# Minibinder mutations against a Burkholderiales SGNH esterase domain

A protein surface rich in arginine poses a chemical problem: its charged groups are costly to take out of water unless they find polar partners, while the nonpolar patches between them call for close packing. The site here, formed by helices and loops of an SGNH hydrolase-type esterase domain-containing protein from Burkholderiales, had this mixed character.

Target sequence: MPMLALARILLAPLLLWQGRQVRRQVPKLPEASGARLGLIGSDHAGHAVPRLRLLIVGDSSGAGVGAATQDEALAGQLARTLARRLQAPVAWQLVAQTGWTTPEATAALRALAAQGRLPPADVMVTALGVNDTIAGTSPARWMRQMSALEACARDLAGVQLSVVSAVPPMARFPALPQPLRRVLGASSQRLDRALQRWAADSGARLHVEMPVAVRRESPQALMAADGFHPGPALYRVWAEALATQIVADWPSSPVLPGAQPPLAGAAGGAGTATGSGLGRPSRSIAT

Starting minibinder, 83 residues: MSERERLREIFEKYLDEEAWEIFKYYLHLRKDVDDPEERAIYRFELKRDLSELGYDVSEFINSGESGKLSEEERKLLRKYIGD

The predicted pose of the binder on its target:
């Protein structure tokens, strides 16, 4: 019997009790407030064609638990950082909810698409894996589920690049007592290794880790008050790491829907032909 | 015919495409793992995942009266799934 499987069996009553105590004792912080869809870096006229269209898919961290507003959370900081670095407008949409596993996130994308509420996107950013770890999803099954999410984003929104955040090291979560922290830490590391292998299998995938210096910081300096979710400083560093990788890889993407490489022989630019569908009705400069 | 192609045919014939996809990722993940305890974790998880799809692979492989698998097919599956 493997050590991790043996530990889960022998310690199961204690691990279940600790899991219940964590849920009871950790403050339940709200998801960040604010818009979950927008256009950043548009000109004053408010009808700028986005240079890049982001789809951000996640769980509670994707939804910004630990920050007061989406501006301070992953989605807002990433969209703003990209608009600044590209010197151009960035459209973004956040699809995230506390507690989601990867299949639940995939089902949410399908539901939005069926309602006509999933606009085209160029890049999907994911922040998933913690709840899949807690659910006990095997690495092999999770790779299949990540592939289904990728296919869903590609087929329904036209996503050409999936940028997957590393599964956070749950061994470093202050909210988790021992031995639960060690067990979930080992499990999250196994899922992240599989995610890294999964991303390496395709040029349409990037796996993004935190910088080494951040991974060595005190968890208390980076986590929210609940000892489980990122604080605003960690969201900022996380968004910068993602933006660095996206900017490095994005100019080498062959064709993005609504971006500015028109097809050979096409009448008008692709953005003009579908431009009404690309633009947001938002007048974001009013904020 | 490669072992991977033979395994794919077995899964498609006697199980389903979802089971094959899970098994394919299991093979991919374990190929660089030499630690016997870590390999055992992968086998346990594979059997659990296939059981959740409705397949008791241990019974399927080890039953001499199944009638569904040839001895050659059983030997091949035992190489990857056997205890």
């Amino acid at each position: 019997m493997p050590m991790l499987a043996l530990a889960r069996i022998l310690l199961a009553p204690l691990l279940l009790w600790q899991g219940r105590q964590v849920r009871r004792q950790v403050p339940k912080l709200p998801e960040a407030s604010g818009a979950r869809l927008g256009l950043i870096g548009s000109d004053h006229a408010g009808h700028a064609v986005p240079r890049l269209r982001l789809l951000i898919v996640g769980d509670s961290s994707g939804a910004g638990v630990g920050a007061a507003t989406q501006d301070e959370a992953l989605a807002g900081q990433l969209a703003r950082t990209l608009a600044r670095r590209l010197q151009a407008p960035v459209a973004w949409q956040l699809v995230a909810q506390t507690g989601w596993t990867t299949p639940e996130a995939t089902a949410a994308l399908r539901a939005l698409a069926a309602q006509g509420r999933l606009p085209p996107a160029d890049v999907m950013v994911t922040a998933l894996g913690v709840n899949d770890t807690i659910a006990g999803t095997s690495p092999a099954r999770w790779m299949r589920q990540m592939s289904a999410l990728e296919a869903c984003a590609r087929d329904l929104a036209g996503v050409q690049l999936s940028v997957v955040s590393a599964v956070p090291p749950m061994a470093r979560f202050p909210a988790l007592p021992q031995p639960l922290r060690r067990v979930l830490g080992a499990s999250s590391q196994r899922l992240d290794r599989a995610l890294q292998r999964w991303a390496a299998d395709s040029g349409a995938r990037l796996h993004v880790e935190m910088p080494v210096a951040v991974r060595r910081e005190s968890p208390q300096a980076l986590m929210a008050a609940d000892g489980f979710h990122p604080g605003p400083a960690l969201y900022r560093v996380w968004a910068e790491a993602l933006a660095t990788q996206i900017v490095a890889d994005w100019p080498s993407s062959p064709v993005l829907p609504g971006a500015q490489p028109p097809l050979a022989g096409a009448a008008g630019g692709a953005g003009t032909a579908t431009g009404s569908g690309l633009g947001r009705p938002s007048r974001s400069i009013a904020t | 015919m490669s072992e991977r192609e033979r395994l794919r045919e077995i899964f498609e014939k006697y199980l389903d495409e979802e089971a094959w996809e899970i098994f394919k990722y299991y093979l991919h993940l374990r190929k660089d793992v030499d630690d016997p305890e870590e390999r055992a974790i992968y086998r346990f998880e594979l059997k659990r995942d296939l059981s959740e799809l409705g397949y008791d692979v241990s019974e399927f492989i080890n039953s001499g009266e199944s009638g569904k698998l040839s001895e050659e097919e059983r030997k091949l599956l035992r190489k990857y799934i056997g205890d």

All structures and binding effects came from computation, not measurement. Each mutant was made from and compared with the running best, initially the starting design. Mutated positions always belong to the binder.

## Y to F at position 25, E to Y at position 45

It seemed that these mutations left predicted affinity far lower. Y25 had packed against target A140, M143 and R144 and hydrogen-bonded to S147, while E45 had formed a salt bridge with target R190. The mutant could not be placed reliably. Losing either the hydroxyl or the negative charge may have mattered.

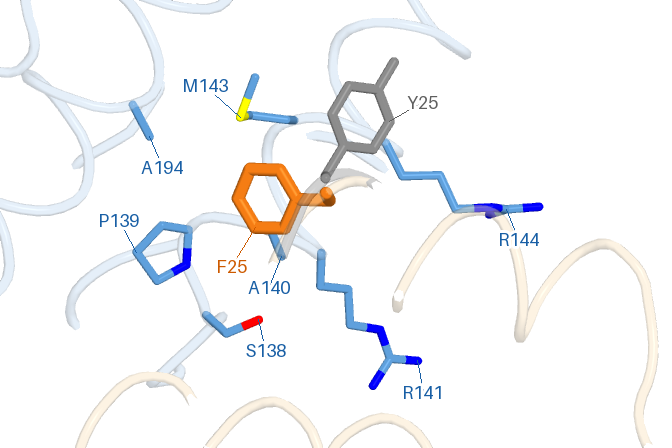
Y to F at position 25 on the earlier pose, with the old side chain gray, the new one orange and target residues, including A140, M143 and R144, blue. Each close-up shows one of several predicted models, with close polar atoms joined by dashes; the discussion ignores those that don't recur across predictions.

## I to L at position 41, Y to I at position 42, E to N at position 52

This triple mutation was modeled, and it appeared to impair binding severely. In binder helix 3, I41 had rested on target P2, Y42 had grazed target P139 and R190, and E52 had paired with target R141. No dependable pose emerged. Neutral asparagine cannot keep that salt bridge, one possible cause.

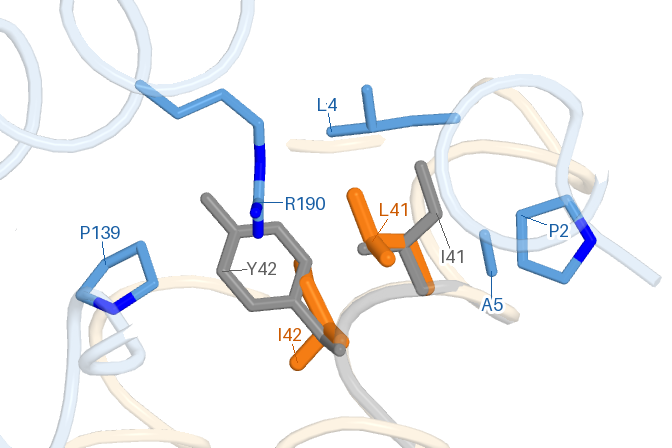
I to L at position 41 and Y to I at position 42 on the earlier pose, near target P2, P139 and R190.

## E to D at position 38, A to E at position 40, E to I at position 45

This mutant was predicted to be much less able to bind, and its placement was uncertain. E38 and E45 had paired with target R193 and R190 respectively, and A40 had packed against target P2. Shortening one acid, removing another or crowding the proline could each have hurt.

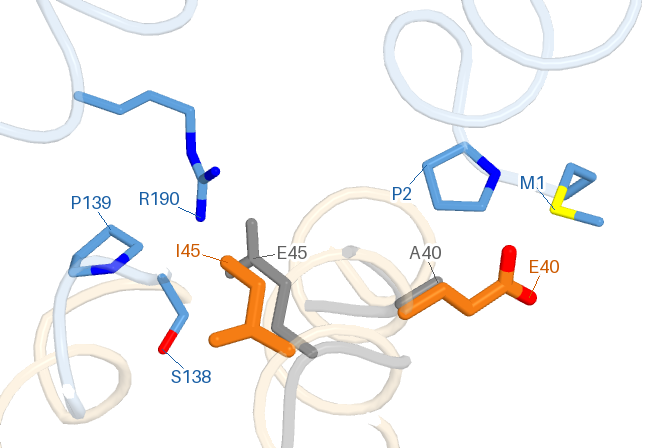
E to I at position 45 and A to E at position 40 on the earlier pose, near target P2, S138 and R190.

## R to Y at position 30

Tyrosine here seemed to leave computed affinity far lower, with no credible bound arrangement. R30, in binder helix 2, had made no consistent contact with the target, so the contacts did not explain the loss.

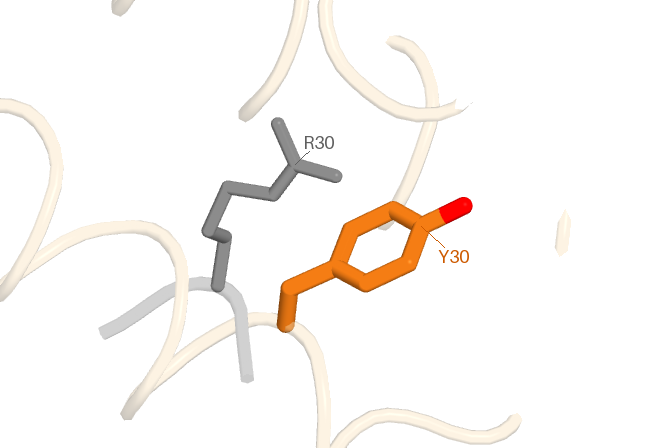
R to Y at position 30, with no target residue near enough to draw.

## Y to K at position 26, I to Q at position 41, Y to L at position 42

Modeled together, these mutations appeared to weaken binding greatly and left the pose unresolved. Y26 and Y42 had only brushed the target, while I41 had packed against its P2. Polar glutamine may have suited that proline ring poorly, but its effect was not isolated.

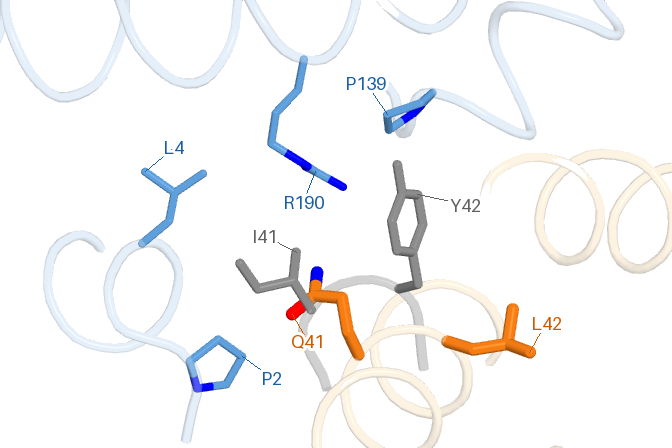
I to Q at position 41 and Y to L at position 42 on the earlier pose, near target P2, L4 and P139.

## Y to L at position 25, E to A at position 45

This pair was expected to leave the binder far less able to bind. No trustworthy complex resulted. Leucine lacked the hydroxyl that had reached target S147, and alanine could not pair with target R190. Once more, removing E45 accompanied a large loss, though alongside another change.

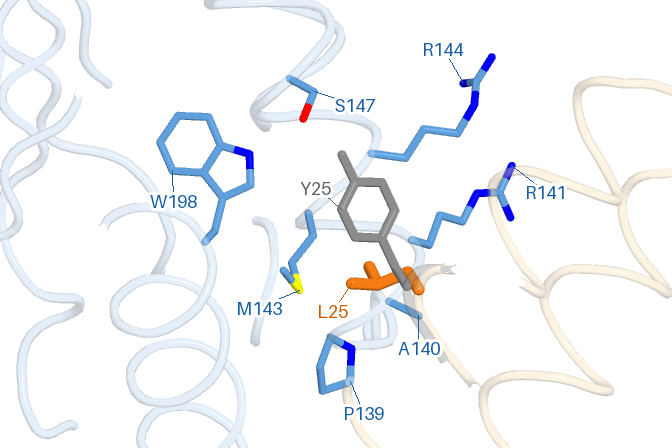
Y to L at position 25 on the earlier pose, near target A140, M143 and S147.

## R to F at position 48

It seemed that phenylalanine here left predicted affinity lower. R48, in binder helix 3, had hydrogen-bonded to the backbone of target loop residue G136, whereas F48 made no lasting contact. That backbone probably needed a hydrogen-bond donor, which a phenyl ring lacks.

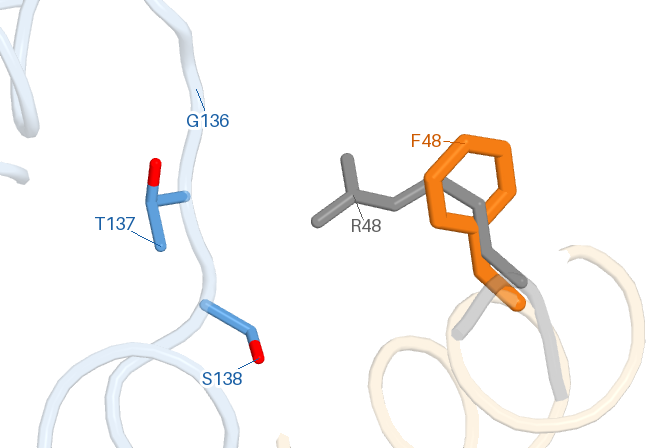
R to F at position 48, beside target G136, T137 and S138.

## D to E at position 32

The longer acid was modeled in this binder loop, and it appeared to enhance binding. D32 had formed a salt bridge with target R197; E32 kept it and also packed against that arginine, plausibly through the reach of its extra methylene. Elsewhere, binder F44 gained packing against target I9. This mutant became the running best.

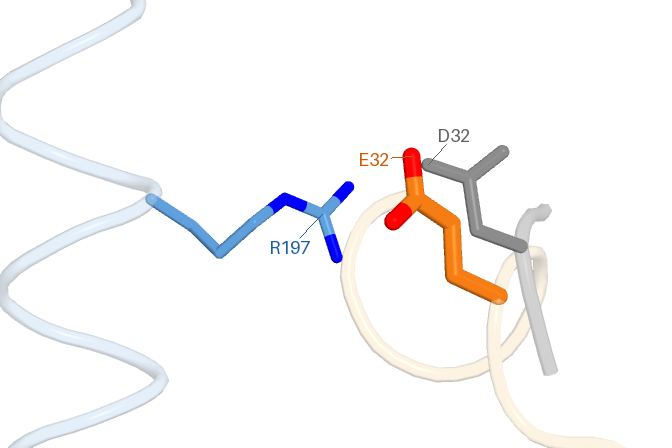
D to E at position 32, beside target R197.

## E to M at position 18, E to L at position 37, Y to V at position 42

This mutant was predicted to bind far less well and had no reliable pose. In the running best, E18, E37 and Y42 had packed against target R144, P2 and P139 respectively. Removing acids near a cationic surface, or shrinking the tyrosine, may have been responsible.

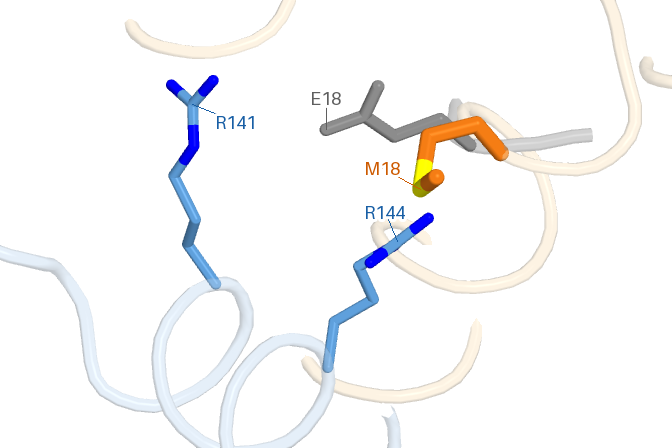
E to M at position 18 on the earlier pose, near target R141 and R144.

## Y to N at position 25, Y to F at position 26, S to A at position 51

Together these mutations seemed to leave computed affinity higher. N25 gave up the tyrosine's contacts with target R144, S147 and W198, kept its packing against A140 and M143, and added a hydrogen bond to the A140 backbone. F26 still only grazed target A140, and position 51 still had no stable contact. Binder L29 picked up packing against target M143, while binder F44 left target I9.

A compact amide reaching the backbone may have outweighed the lost ring, although no mutant tested it alone. All three mutations were carried forward.

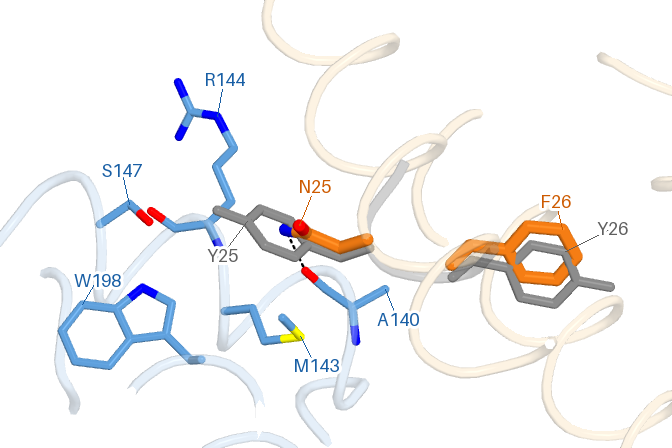
Y to N at position 25 and Y to F at position 26, near target A140, M143 and R144.

## E to F at position 21, I to M at position 41

When modeled, this pair appeared to strengthen binding. F21 packed against target R144, as E21 had. I41 had only skimmed target L4, A5 and R190, but M41 packed against these and P2. Binder E37 also gained contact with target M3, and binder F44 with target M1 and P2.

Flexible methionine may have fitted the target's nonpolar N-terminus better than branched isoleucine, and an aromatic ring can lie favorably against arginine. Either could have helped, and both entered the running best.

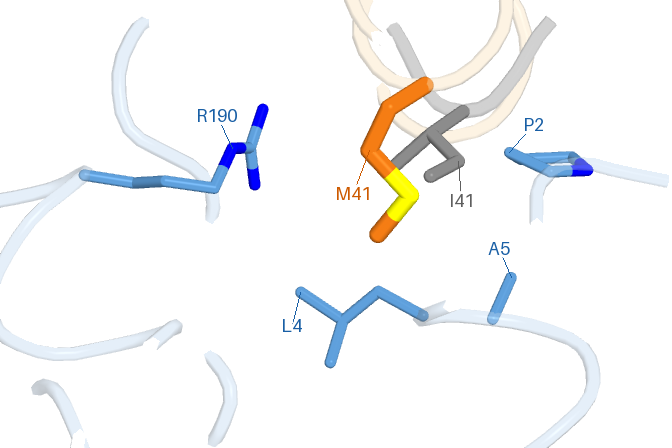
I to M at position 41, among target P2, L4, A5 and R190.

## E to K at position 18, F to Q at position 26, E to R at position 45

This mutant was expected to be much less able to bind, and it adopted a different pose. The salt bridges of E18 and E45 to target R144 and R190 vanished. K18 now brushed target Q160 and P251, Q26 hydrogen-bonded to the backbone of target A200, and R45 paired with target D201. Repulsion from the arginines plausibly displaced the binder.

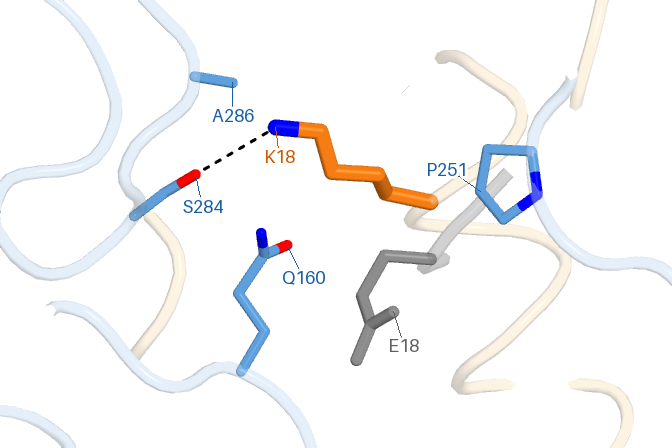
E to K at position 18, with the old binder laid onto the new pose, near target Q160 and P251.

## L to V at position 29, E to W at position 37, D to L at position 49

It seemed that these mutations left predicted affinity far lower, with no settled pose. L29 had nestled among target P139, A140, M143 and A194. E37 had hydrogen-bonded to the backbone of target M3, and D49 to target S138. Valine may have underfilled its patch, and neither of the other replacements could accept a side-chain hydrogen bond like an acid.

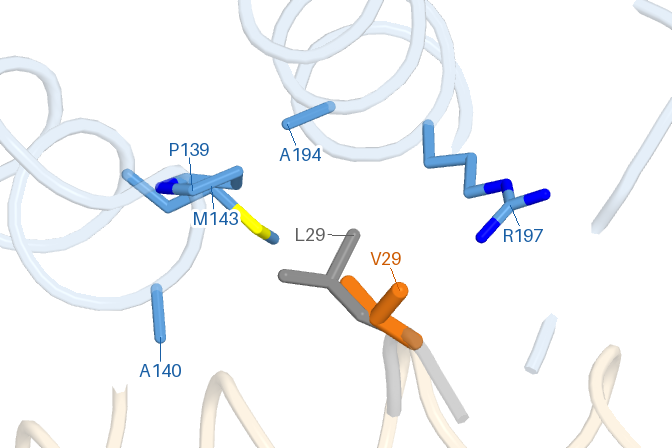
L to V at position 29 on the earlier pose, near target P139, M143 and A194.

## D to N at position 49

This small change was modeled alone, and it appeared to impair binding severely. D49 had hydrogen-bonded to target S138 and packed against R141; the mutant could not be confidently placed. Because asparagine is similar in size, the negative charge or the paired acceptor oxygens probably mattered.

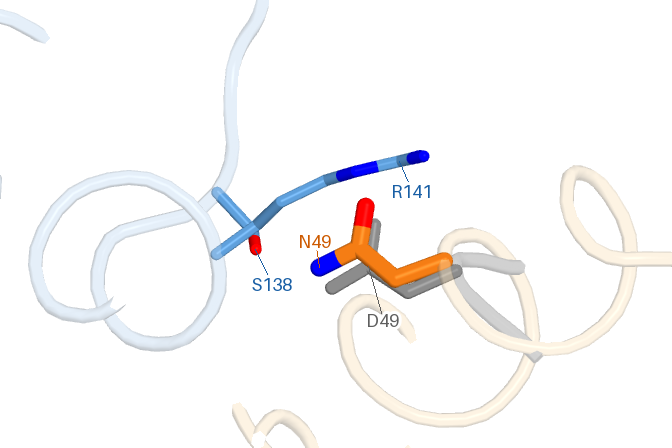
D to N at position 49 on the earlier pose, beside target S138 and R141.

## E to D at position 32, D to E at position 49

Exchanging these acids was predicted to leave the binder far less able to bind, with its position undetermined. E32 by now had no persistent target contact, whereas D49 had engaged target S138 and R141. Charge was preserved, so length at position 49 may have mattered, though the reversion at 32 could have contributed.

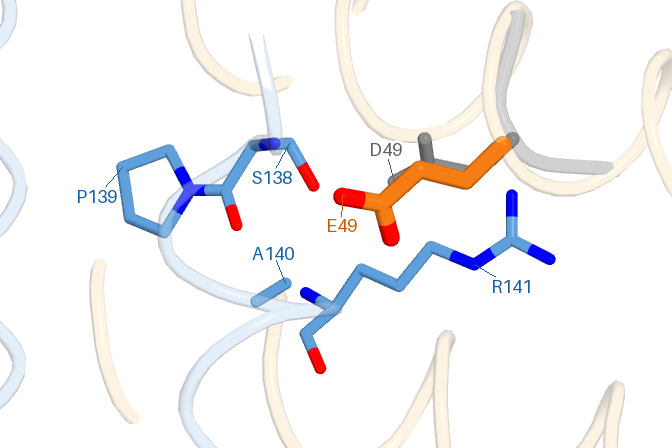
D to E at position 49 on the earlier pose, near target S138 and R141.

## H to K at position 28, L to W at position 53

These mutations seemed to leave computed affinity much lower, and no convincing complex formed. H28 had packed against target R197 and hydrogen-bonded to D201, while L53 had lightly touched target R141. Lysine may have repelled R197, or tryptophan may have been too bulky.

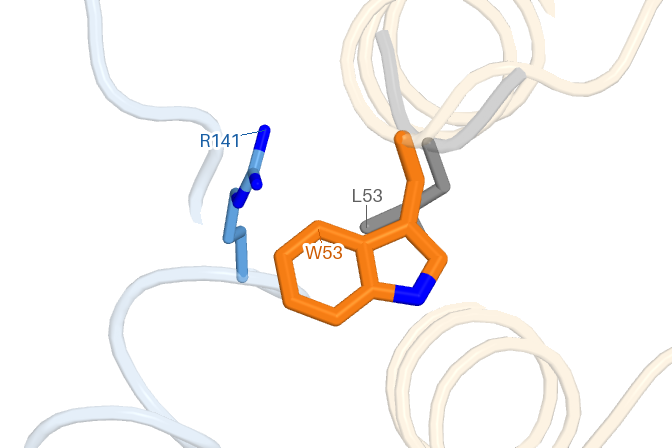
L to W at position 53 on the earlier pose, beside target R141.

## E to K at position 45

Modeled alone, this charge reversal appeared to weaken binding greatly and gave no dependable pose. E45 had packed against target S138 and formed a salt bridge with R190. Lysine presumably turned attraction into repulsion, and every other mutant lacking this acid had also fared badly.

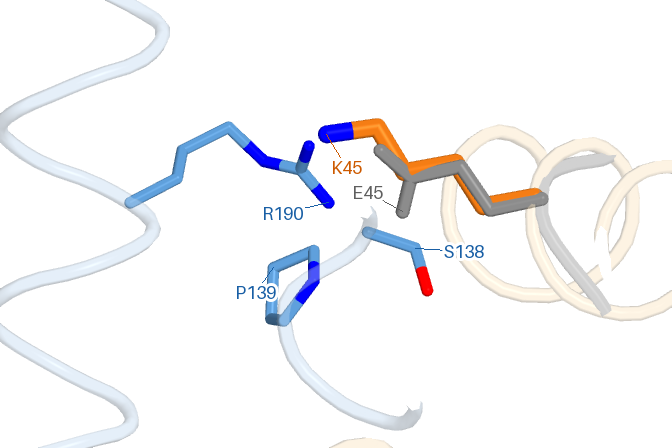
E to K at position 45 on the earlier pose, near target S138, P139 and R190.

## The final design and what the target wanted

The overall best design: MSERERLREIFEKYLDEEAWFIFKNFLHLRKEVDDPEERAMYRFELKRDLAELGYDVSEFINSGESGKLSEEERKLLRKYIGD

It carried E to F at position 21, Y to N at 25, Y to F at 26, D to E at 32, I to M at 41 and S to A at 51. It was predicted to bind far better than the starting design, with a confidently modeled interface.

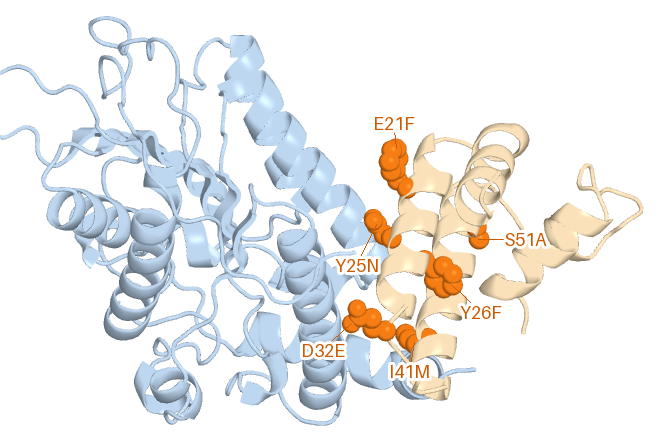
The whole final complex, with the target pale blue, the binder pale orange and side chains that differ from the start as orange spheres.

The predictions favored acids facing the target's arginines, most clearly binder E45 at target R190 and the short binder D49 at target S138 and R141. Binder E18 and E52 added salt bridges to target R144 and R141, though neither was tested alone. They also favored a hydrogen-bond donor, binder R48, at the target G136 backbone. Binder N25, H28 and E37 supplied further hydrogen bonds to target A140, D201 and M3 respectively.

The favored packing placed binder L29 on the patch around target M143, F21 against target R144, and M41 and F44 along the target's N-terminus. Glutamate was preferred to aspartate at binder position 32, although its contact did not persist. The predictions argued against removing or reversing the negative charges at positions 45 and 49, against phenylalanine at 48 and, for reasons the contacts did not reveal, against tyrosine at 30.